A binding site made mostly of loops poses an awkward chemical problem. Exposed backbone groups and charged side chains give up water reluctantly, and the nonpolar surfaces between them have to be covered without crowding. The target here, a DUF952 domain-containing protein from the Microgenomates group, offers such a site, and the design is a 65-residue minibinder that meets it with two helices.

Target sequence: MKVFHLVRKDDWEKRKDLEYYAPPSLEREGFIHCSTVGQVLATASRRFSGVTDLLILIVNSDKVPTEIVYEDLRGTGEKHPHIYGPLSREAIEKVIAFLCDKDGEFTSLPIELDKYD

Starting binder sequence: MRLSIEELEEIKRILIAAQFEVNLELMERGYDNPRVRRELKALSRGFIEARQRIRELIREEAARQ

The predicted pose of the binder on its target:
Amino acid sequence: MKVFHLVRKDDWEKRKDLEYYAPPSLEREGFIHCSTVGQVLATASRRFSGVTDLLILIVNSDKVPTEIVYEDLRGTGEKHPHIYGPLSREAIEKVIAFLCDKDGEFTSLPIELDKYD
Amino acid sequence: MRLSIEELEEIKRILIAAQFEVNLELMERGYDNPRVRRELKALSRGFIEARQRIRELIREEAARQ
């Protein structure tokens, strides 16, 4: 099963050569924010509107030894996957660019994600 | 006796830090030791449950004002 993590290129570049990927949310909130494939567009539009250097990390949940919990911490009625621990390099299957349109909106997924439905 | 929101937040920060250490041990030693992996995952799950309870208490206390 795959889950998807959105991160700005600069934030990824600072961390890509470390043994484990640990974004600031892991220390601050205790987990890494992720999405299902169906949640990626809405999450990008909500949290990253106008960001031109957004990346999607494709995470192989089978290679995550810590807990992945689907939670609705904002009370929206929708649960999102949260990874309660850092990610090894081997858990990060691929890093792809996620471009917005000229208005800063995310309207379609990169074609590479079509196979994850 | 009721804990303040500040005290509940501090407990939450402590639980996050403790769980981070458990997760590091799981990543470093859990691959080749199924018993250690199982025990550390159970401990990590316990921290998640405790943190969920702390969030509920914070919400309840905030609603009292």
């Amino acid at each position: 099963m795959k889950v998807f993590h959105l991160v700005r290129k600069d934030d990824w570049e600072k961390r890509k050569d470390l043994e484990y990927y640990a974004p600031p949310s892991l220390e601050r909130e205790g987990f890494i924010h992720c999405s299902t494939v169906g949640q990626v567009l809405a999450t990008a539009s909500r949290r990253f509107s106008g960001v031109t250097d957004l990346l999607i990390l494709i995470v192989n949940s089978d290679k995550v030894p810590t807990e992945i919990v689907y939670e609705d911490l904002r009370g929206t009625g929708e649960k999102h996957p949260h990874i309660y621990g850092p990610l090894s390099r081997e858990a990060i299957e691929k890093v792809i660019a996620f471009l917005c349109d000229k208005d800063g909106e995310f309207t379609s997924l990169p074609i590479e994600l079509d196979k994850y439905d | 006796m009721r804990l303040s929101i500040e005290e509940l937040e501090e407990i939450k920060r402590i639980l996050i830090a403790a769980q981070f250490e458990v997760n590091l041990e799981l990543m470093e030693r859990g691959y080749d030791n199924p018993r250690v992996r199982r025990e550390l995952k159970a401990l990590s799950r316990g921290f998640i449950e405790a943190r969920q309870r702390i969030r509920e208490l914070i919400r309840e206390e905030a609603a009292r004002q």

All structures and outcomes here are computed, with each effect judged from a predicted interface and none measured. Each variant is built on the reference, the best design so far, and compared with it. Substitutions always refer to the binder.

## Variant 1: N23F and M27Q

In the binder's first helix, N23 lies against target T66 and G85 and hydrogen bonds to the backbone of Y84, while M27 rests on target Y20, P65, P86, L87 and S88. With both replaced, the variant scores below the starting design. No reliable bound arrangement emerges, so the new contacts are unknown. A ring at 23 may crowd the loop, or an amide at 27 may suit its largely nonpolar surroundings poorly, but the effects cannot be separated.

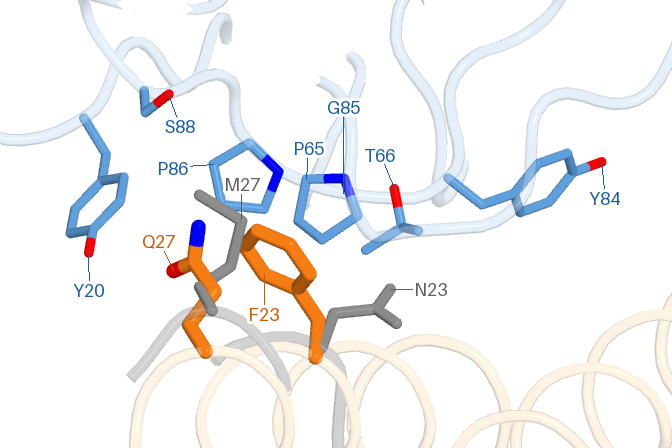
N23F and M27Q near target Y20, P65, T66 and Y84 to P86, with old side chains in gray, new ones in orange and target residues in blue. Each close-up shows one of several predicted models, with close polar atoms joined by dashes; only those that persist from model to model count as bonds in the text.

## Variant 2: F20W and I48M

Binder F20, in the first helix, touches target L26, and I48, in the second, sits against target E67 and Y84. The paired substitution ranks worse and is dropped. Again the placement of the binder is too uncertain to interpret. Tryptophan adds bulk and methionine trades a branched shape for a flexible one, and either could be responsible.

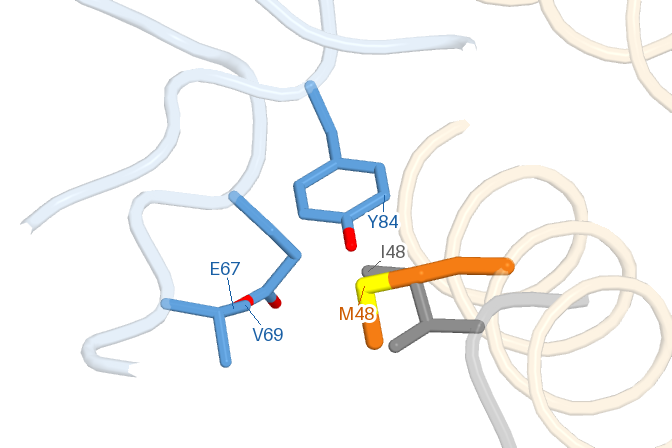
I48M beside target E67, V69 and Y84.

## Variant 3: N23S

This substitution shortens the asparagine that contacts target T66, G85 and the Y84 backbone. Computed binding goes up sharply, and the variant becomes the reference.

S23 only grazes target T66 and the stretch from Y84 to P86. Binder Q19 now packs against Y84 and takes over the hydrogen bond to its backbone, while binder L26 loses target P65. A likely reading is that space is tight here, and that a small side chain lets the helix settle against the loop. A residue can make several contacts and still fit poorly.

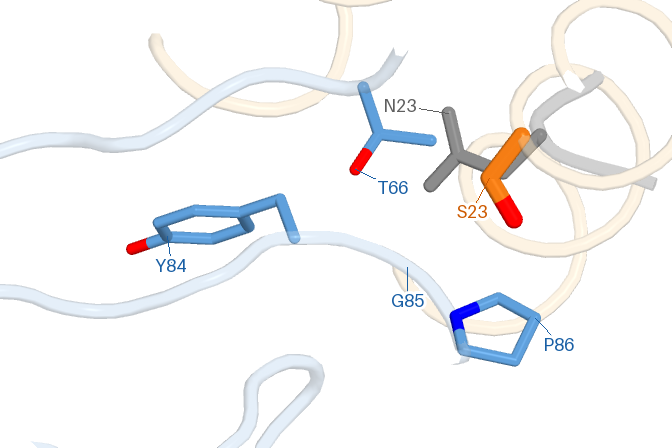
N23S beside target T66, Y84, G85 and P86.

## Variant 4: M27F

In the new reference, binder M27 touches target Y20, P65, P86 and S88. With phenylalanine there, the modelled interface deteriorates, so methionine stays.

The ring gains target L87 and loses P65. Elsewhere, binder L24 reaches target P86 and R59 bonds to the L73 backbone, but binder I16 and R51 lose contacts with G30, and F20 leaves P86. The rigid ring may shift the binder slightly, though these mixed changes give no clear cause.

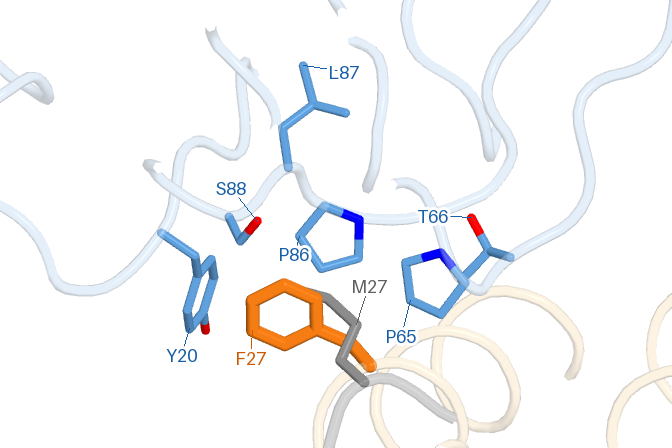
M27F among target Y20, P65, P86, L87 and S88.

## Variant 5: M27F and R55Y

The same replacement of M27, on its patch around target P86, is now paired with a substitution in the second helix, where R55 just brushes target L73. This combination scores above the reference, and both substitutions are carried forward.

Y55 packs against L73, and F27 covers target Y20, P65, P86, L87 and S88. The hydrogen bond to the Y84 backbone passes from binder Q19 to S23. Since this design differs from variant 4 only by R55Y, tyrosine accounts for the turnaround, probably because its flat ring covers a leucine better than a mobile, charged arginine does. Whether F27 helps once Y55 is present remains untested.

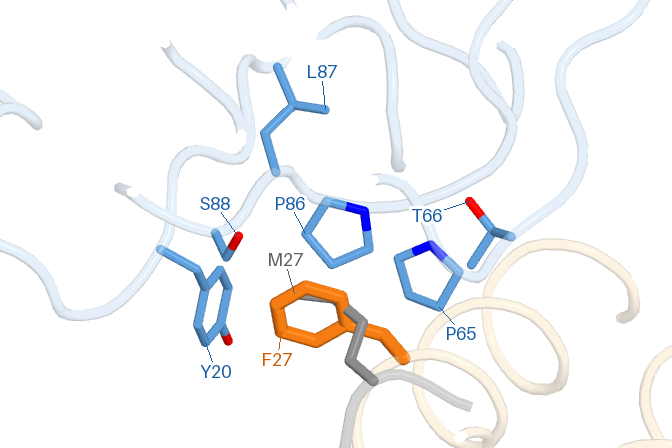
M27F, as paired with R55Y, among target Y20, P65, P86, L87 and S88.

## Variant 6: I48F

Binder I48 nestles against target E67, V69 and Y84. When it becomes phenylalanine, computed binding goes down steeply, and isoleucine is retained.

F48 keeps V69 and Y84 but loses E67, and binder R51 no longer packs on Y84. The site seems to suit a compact, branched side chain, with a ring perhaps forcing its neighbours out of position. The poor result with I48M in variant 2 agrees, although another substitution accompanied it.

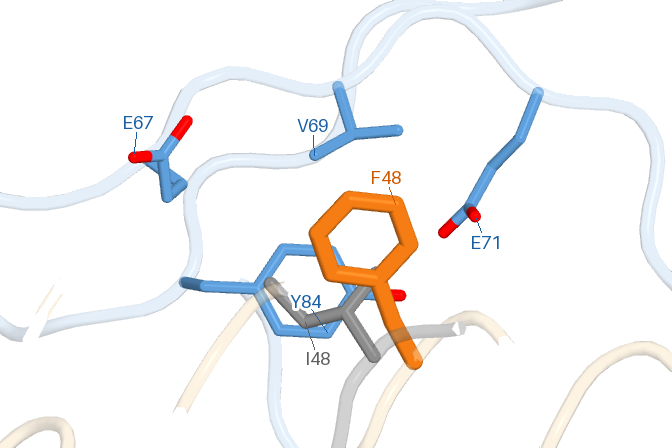
I48F beside target E67, V69, E71 and Y84.

## Variant 7: Q19E and S23M

Both binder residues engage target Y84, Q19 by packing and S23 through a hydrogen bond to its backbone. The variant ranks worse, and neither substitution is kept.

E19 still lies on Y84. M23 touches target L26, T66, G85 and P86 but gives up the hydrogen bond, while binder F27 loses L87 and S88, and L24 loses P86. Crowding at 23 would fit variants 1 and 3, but a new negative charge near an already acidic surface could also contribute.

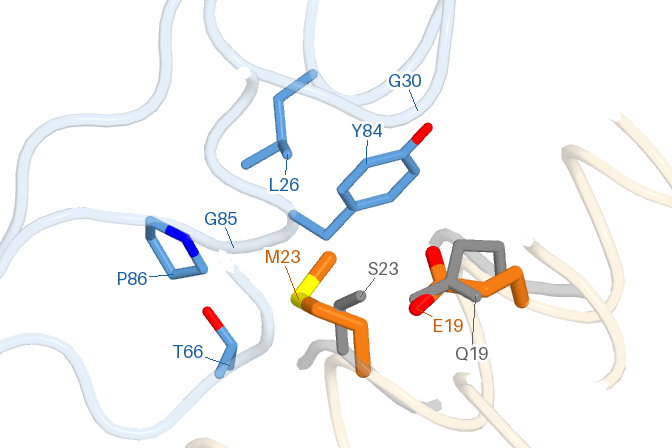
S23M and Q19E near target L26, G30, T66 and Y84 to P86.

## Variant 8: R59N

Late in the binder's second helix, R59 hydrogen bonds to the backbone of target L73 and lies along R74 and G75. Asparagine leaves computed binding about level, so the reference stands. N59 preserves the hydrogen bond without the packing, which suggests that the long arginine's extra contacts add little.

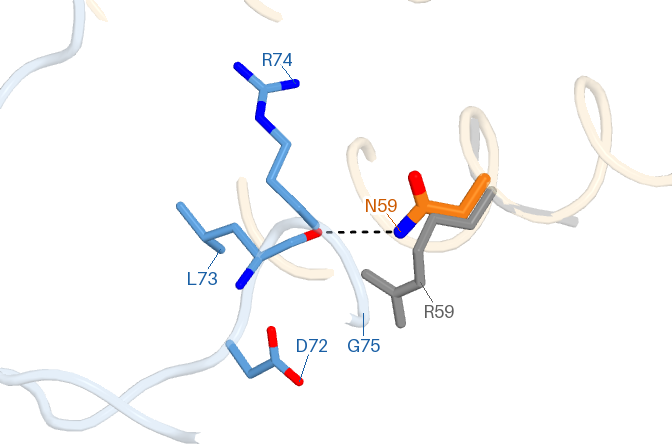
R59N beside target D72, L73, R74 and G75.

## Variant 9: Q19N

Binder Q19, which rests on target Y84, is shortened by one carbon. The variant scores about the same and is not adopted. N19 hardly reaches Y84, and binder R51 also loses its packing there, while binder K41 and R45 gain contacts with target E67. These shifts may offset one another, or each may be minor.

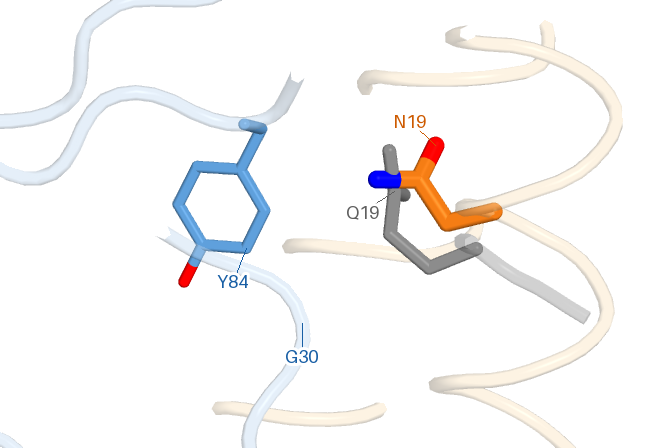
Q19N beside target G30 and Y84.

## Variant 10: I16L

Binder I16, in the first helix, leans on target E29. Exchanging it for leucine makes no appreciable difference to the ranking, and I16 remains. L16 touches the same glutamate, so the branching pattern appears unimportant here. Binder R51 again loses its packing on Y84, so that loss alone is unlikely to explain variant 6.

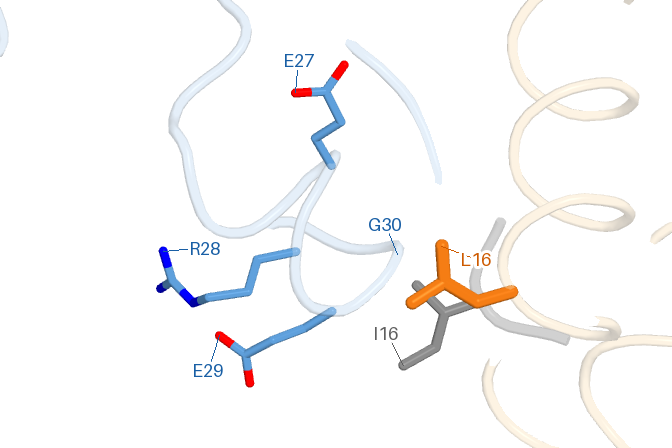
I16L beside target E27, R28, E29 and G30.

## Variant 11: R51K

From the second helix, binder R51 hydrogen bonds to the backbone of target E29 and packs against F31 and Y84. With lysine, the modelled interface improves, and this variant becomes the reference.

K51 keeps the E29 bond and the Y84 packing, loses F31, and adds a hydrogen bond to Y84. Meanwhile binder S23 loses its bond to the Y84 backbone. The charge is unchanged, so geometry is the likelier explanation: a compact ammonium group may fit between these two partners better than a broad guanidinium.

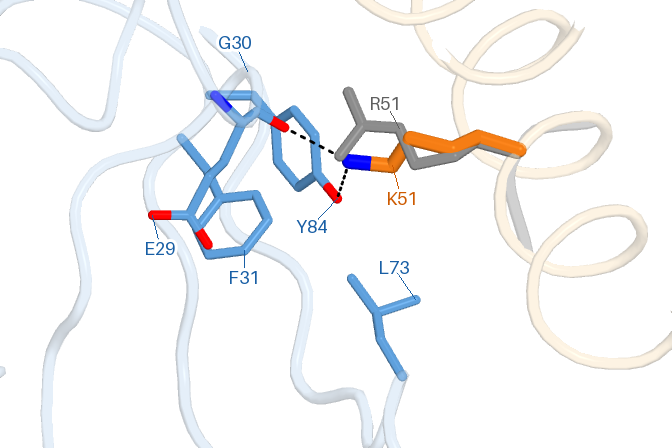
R51K among target E29, G30, F31, L73 and Y84.

## Variant 12: Y55L

Binder Y55 covers target L73. Leucine in its place scores below the reference, and tyrosine is kept.

L55 still touches L73, but binder K51 loses its bond to the E29 backbone and R59 pulls away from target R74 and G75. Nonpolar character alone seems insufficient. With arginine also faring worse here, the broad ring may both cover L73 and steady the second helix.

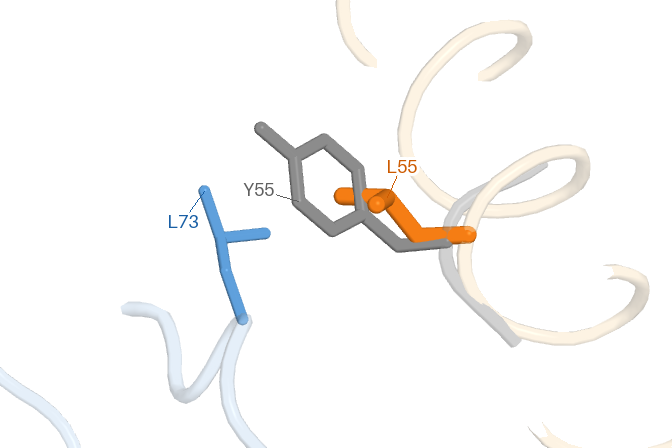
Y55L beside target L73.

## Variant 13: F20V and R45L

Binder F20 lies on target L26 and E27, and R45 forms a salt bridge with target E67. Replacing both leaves the ranking essentially unchanged, and the reference is retained.

V20 only skims target L26 and G30, and L45 packs against E67. Binder K41 now supplies a salt bridge to E67, and S23 regains its bond to the Y84 backbone. These gains may compensate for the lost contacts.

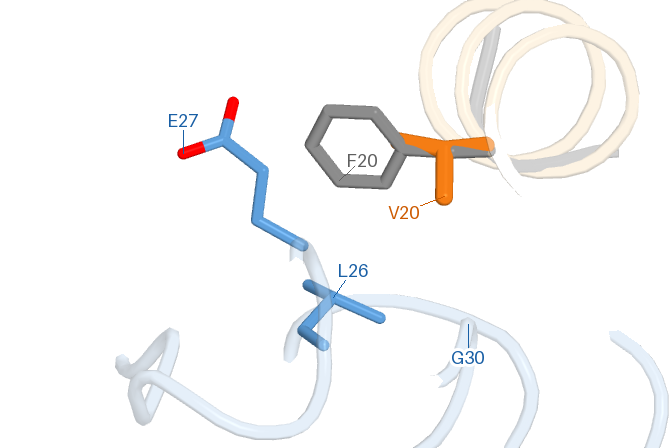
F20V near target L26, E27 and G30.

## Variant 14: F20Y

This substitution adds a hydroxyl to the binder ring that rests on target L26 and E27. Computed binding holds steady, so F20 stays. The tyrosine touches the same two residues, and its hydroxyl apparently finds no useful partner.

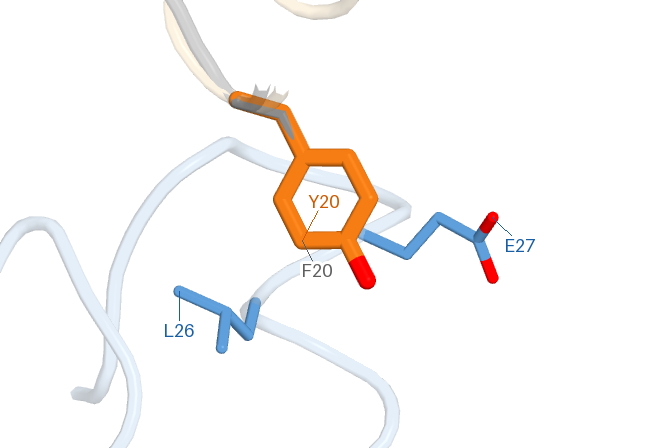
F20Y beside target L26 and E27.

## Variant 15: L26I

The binder's own L26, in the first helix, contacts target T66. Isoleucine ranks about equally and is not carried forward. I26 keeps T66 and adds target P65, but the extra contact seems too slight to matter.

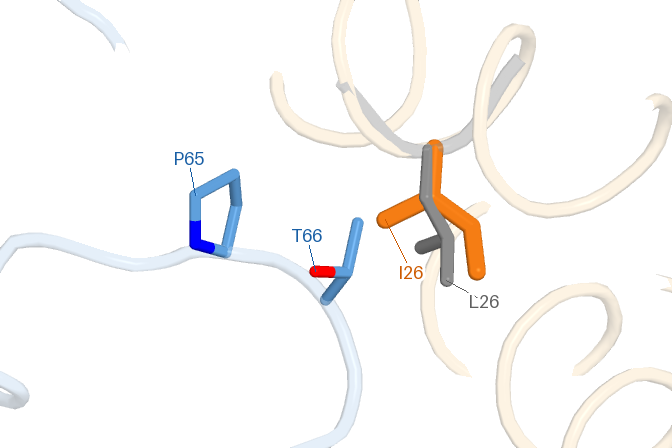
L26I beside target P65 and T66.

## Variant 16: F20V

Valine now replaces binder F20, the ring on target L26 and E27, with R45 left in place. The modelled interface neither improves nor deteriorates noticeably, and the reference stands. V20 makes only glancing contact with target L26, E27 and G30, while binder S23 recovers its bond to the Y84 backbone. The ring appears dispensable, and comparison with variant 13 suggests that R45 is also replaceable.

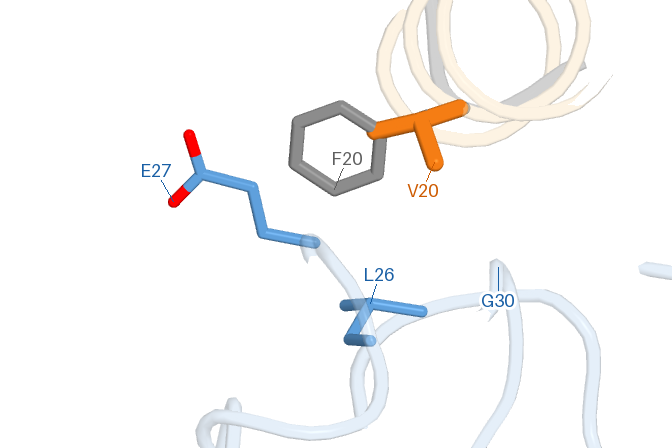
F20V near target L26, E27 and G30.

## What the predictions favor

The best design overall is variant 11, carrying N23S, M27F, R51K and R55Y. It ranks far better than the starting design, and its interface is predicted with confidence.

Final binder sequence: MRLSIEELEEIKRILIAAQFEVSLELFERGYDNPRVRRELKALSRGFIEAKQRIYELIREEAARQ

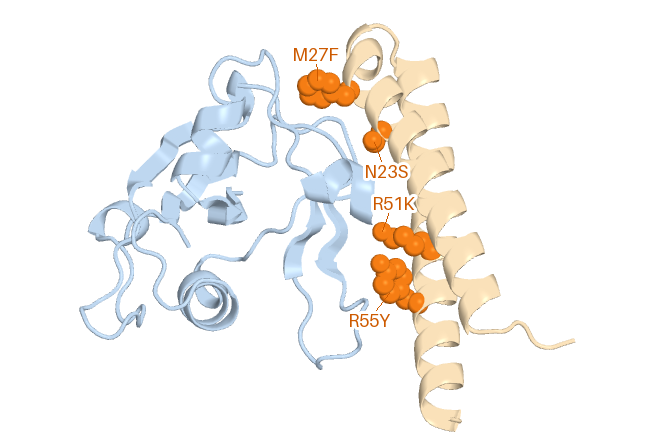
The whole final complex, with the target in pale blue, the binder in pale orange and the side chains that differ from the start as orange spheres.

The predictions favor a binder fitted closely around target Y84. Binder position 23 does best with a small residue such as serine, apparently more for its size than for its hydrogen bond, which comes and goes. Position 48 favors a compact, branched isoleucine against target E67, V69 and Y84. Lysine at 51 links the E29 backbone to Y84, and tyrosine at 55 covers L73. Phenylalanine at 27 spans the patch around target Y20 and P86, though it is supported only in combination with Y55.

Binder positions 16, 19, 20, 26, 45 and 59 each tolerate at least one alternative with little predicted effect. The clearest things to avoid are phenylalanine at 48 and leucine or arginine at 55, and large side chains at 23 are suspect, although they appear only in paired substitutions.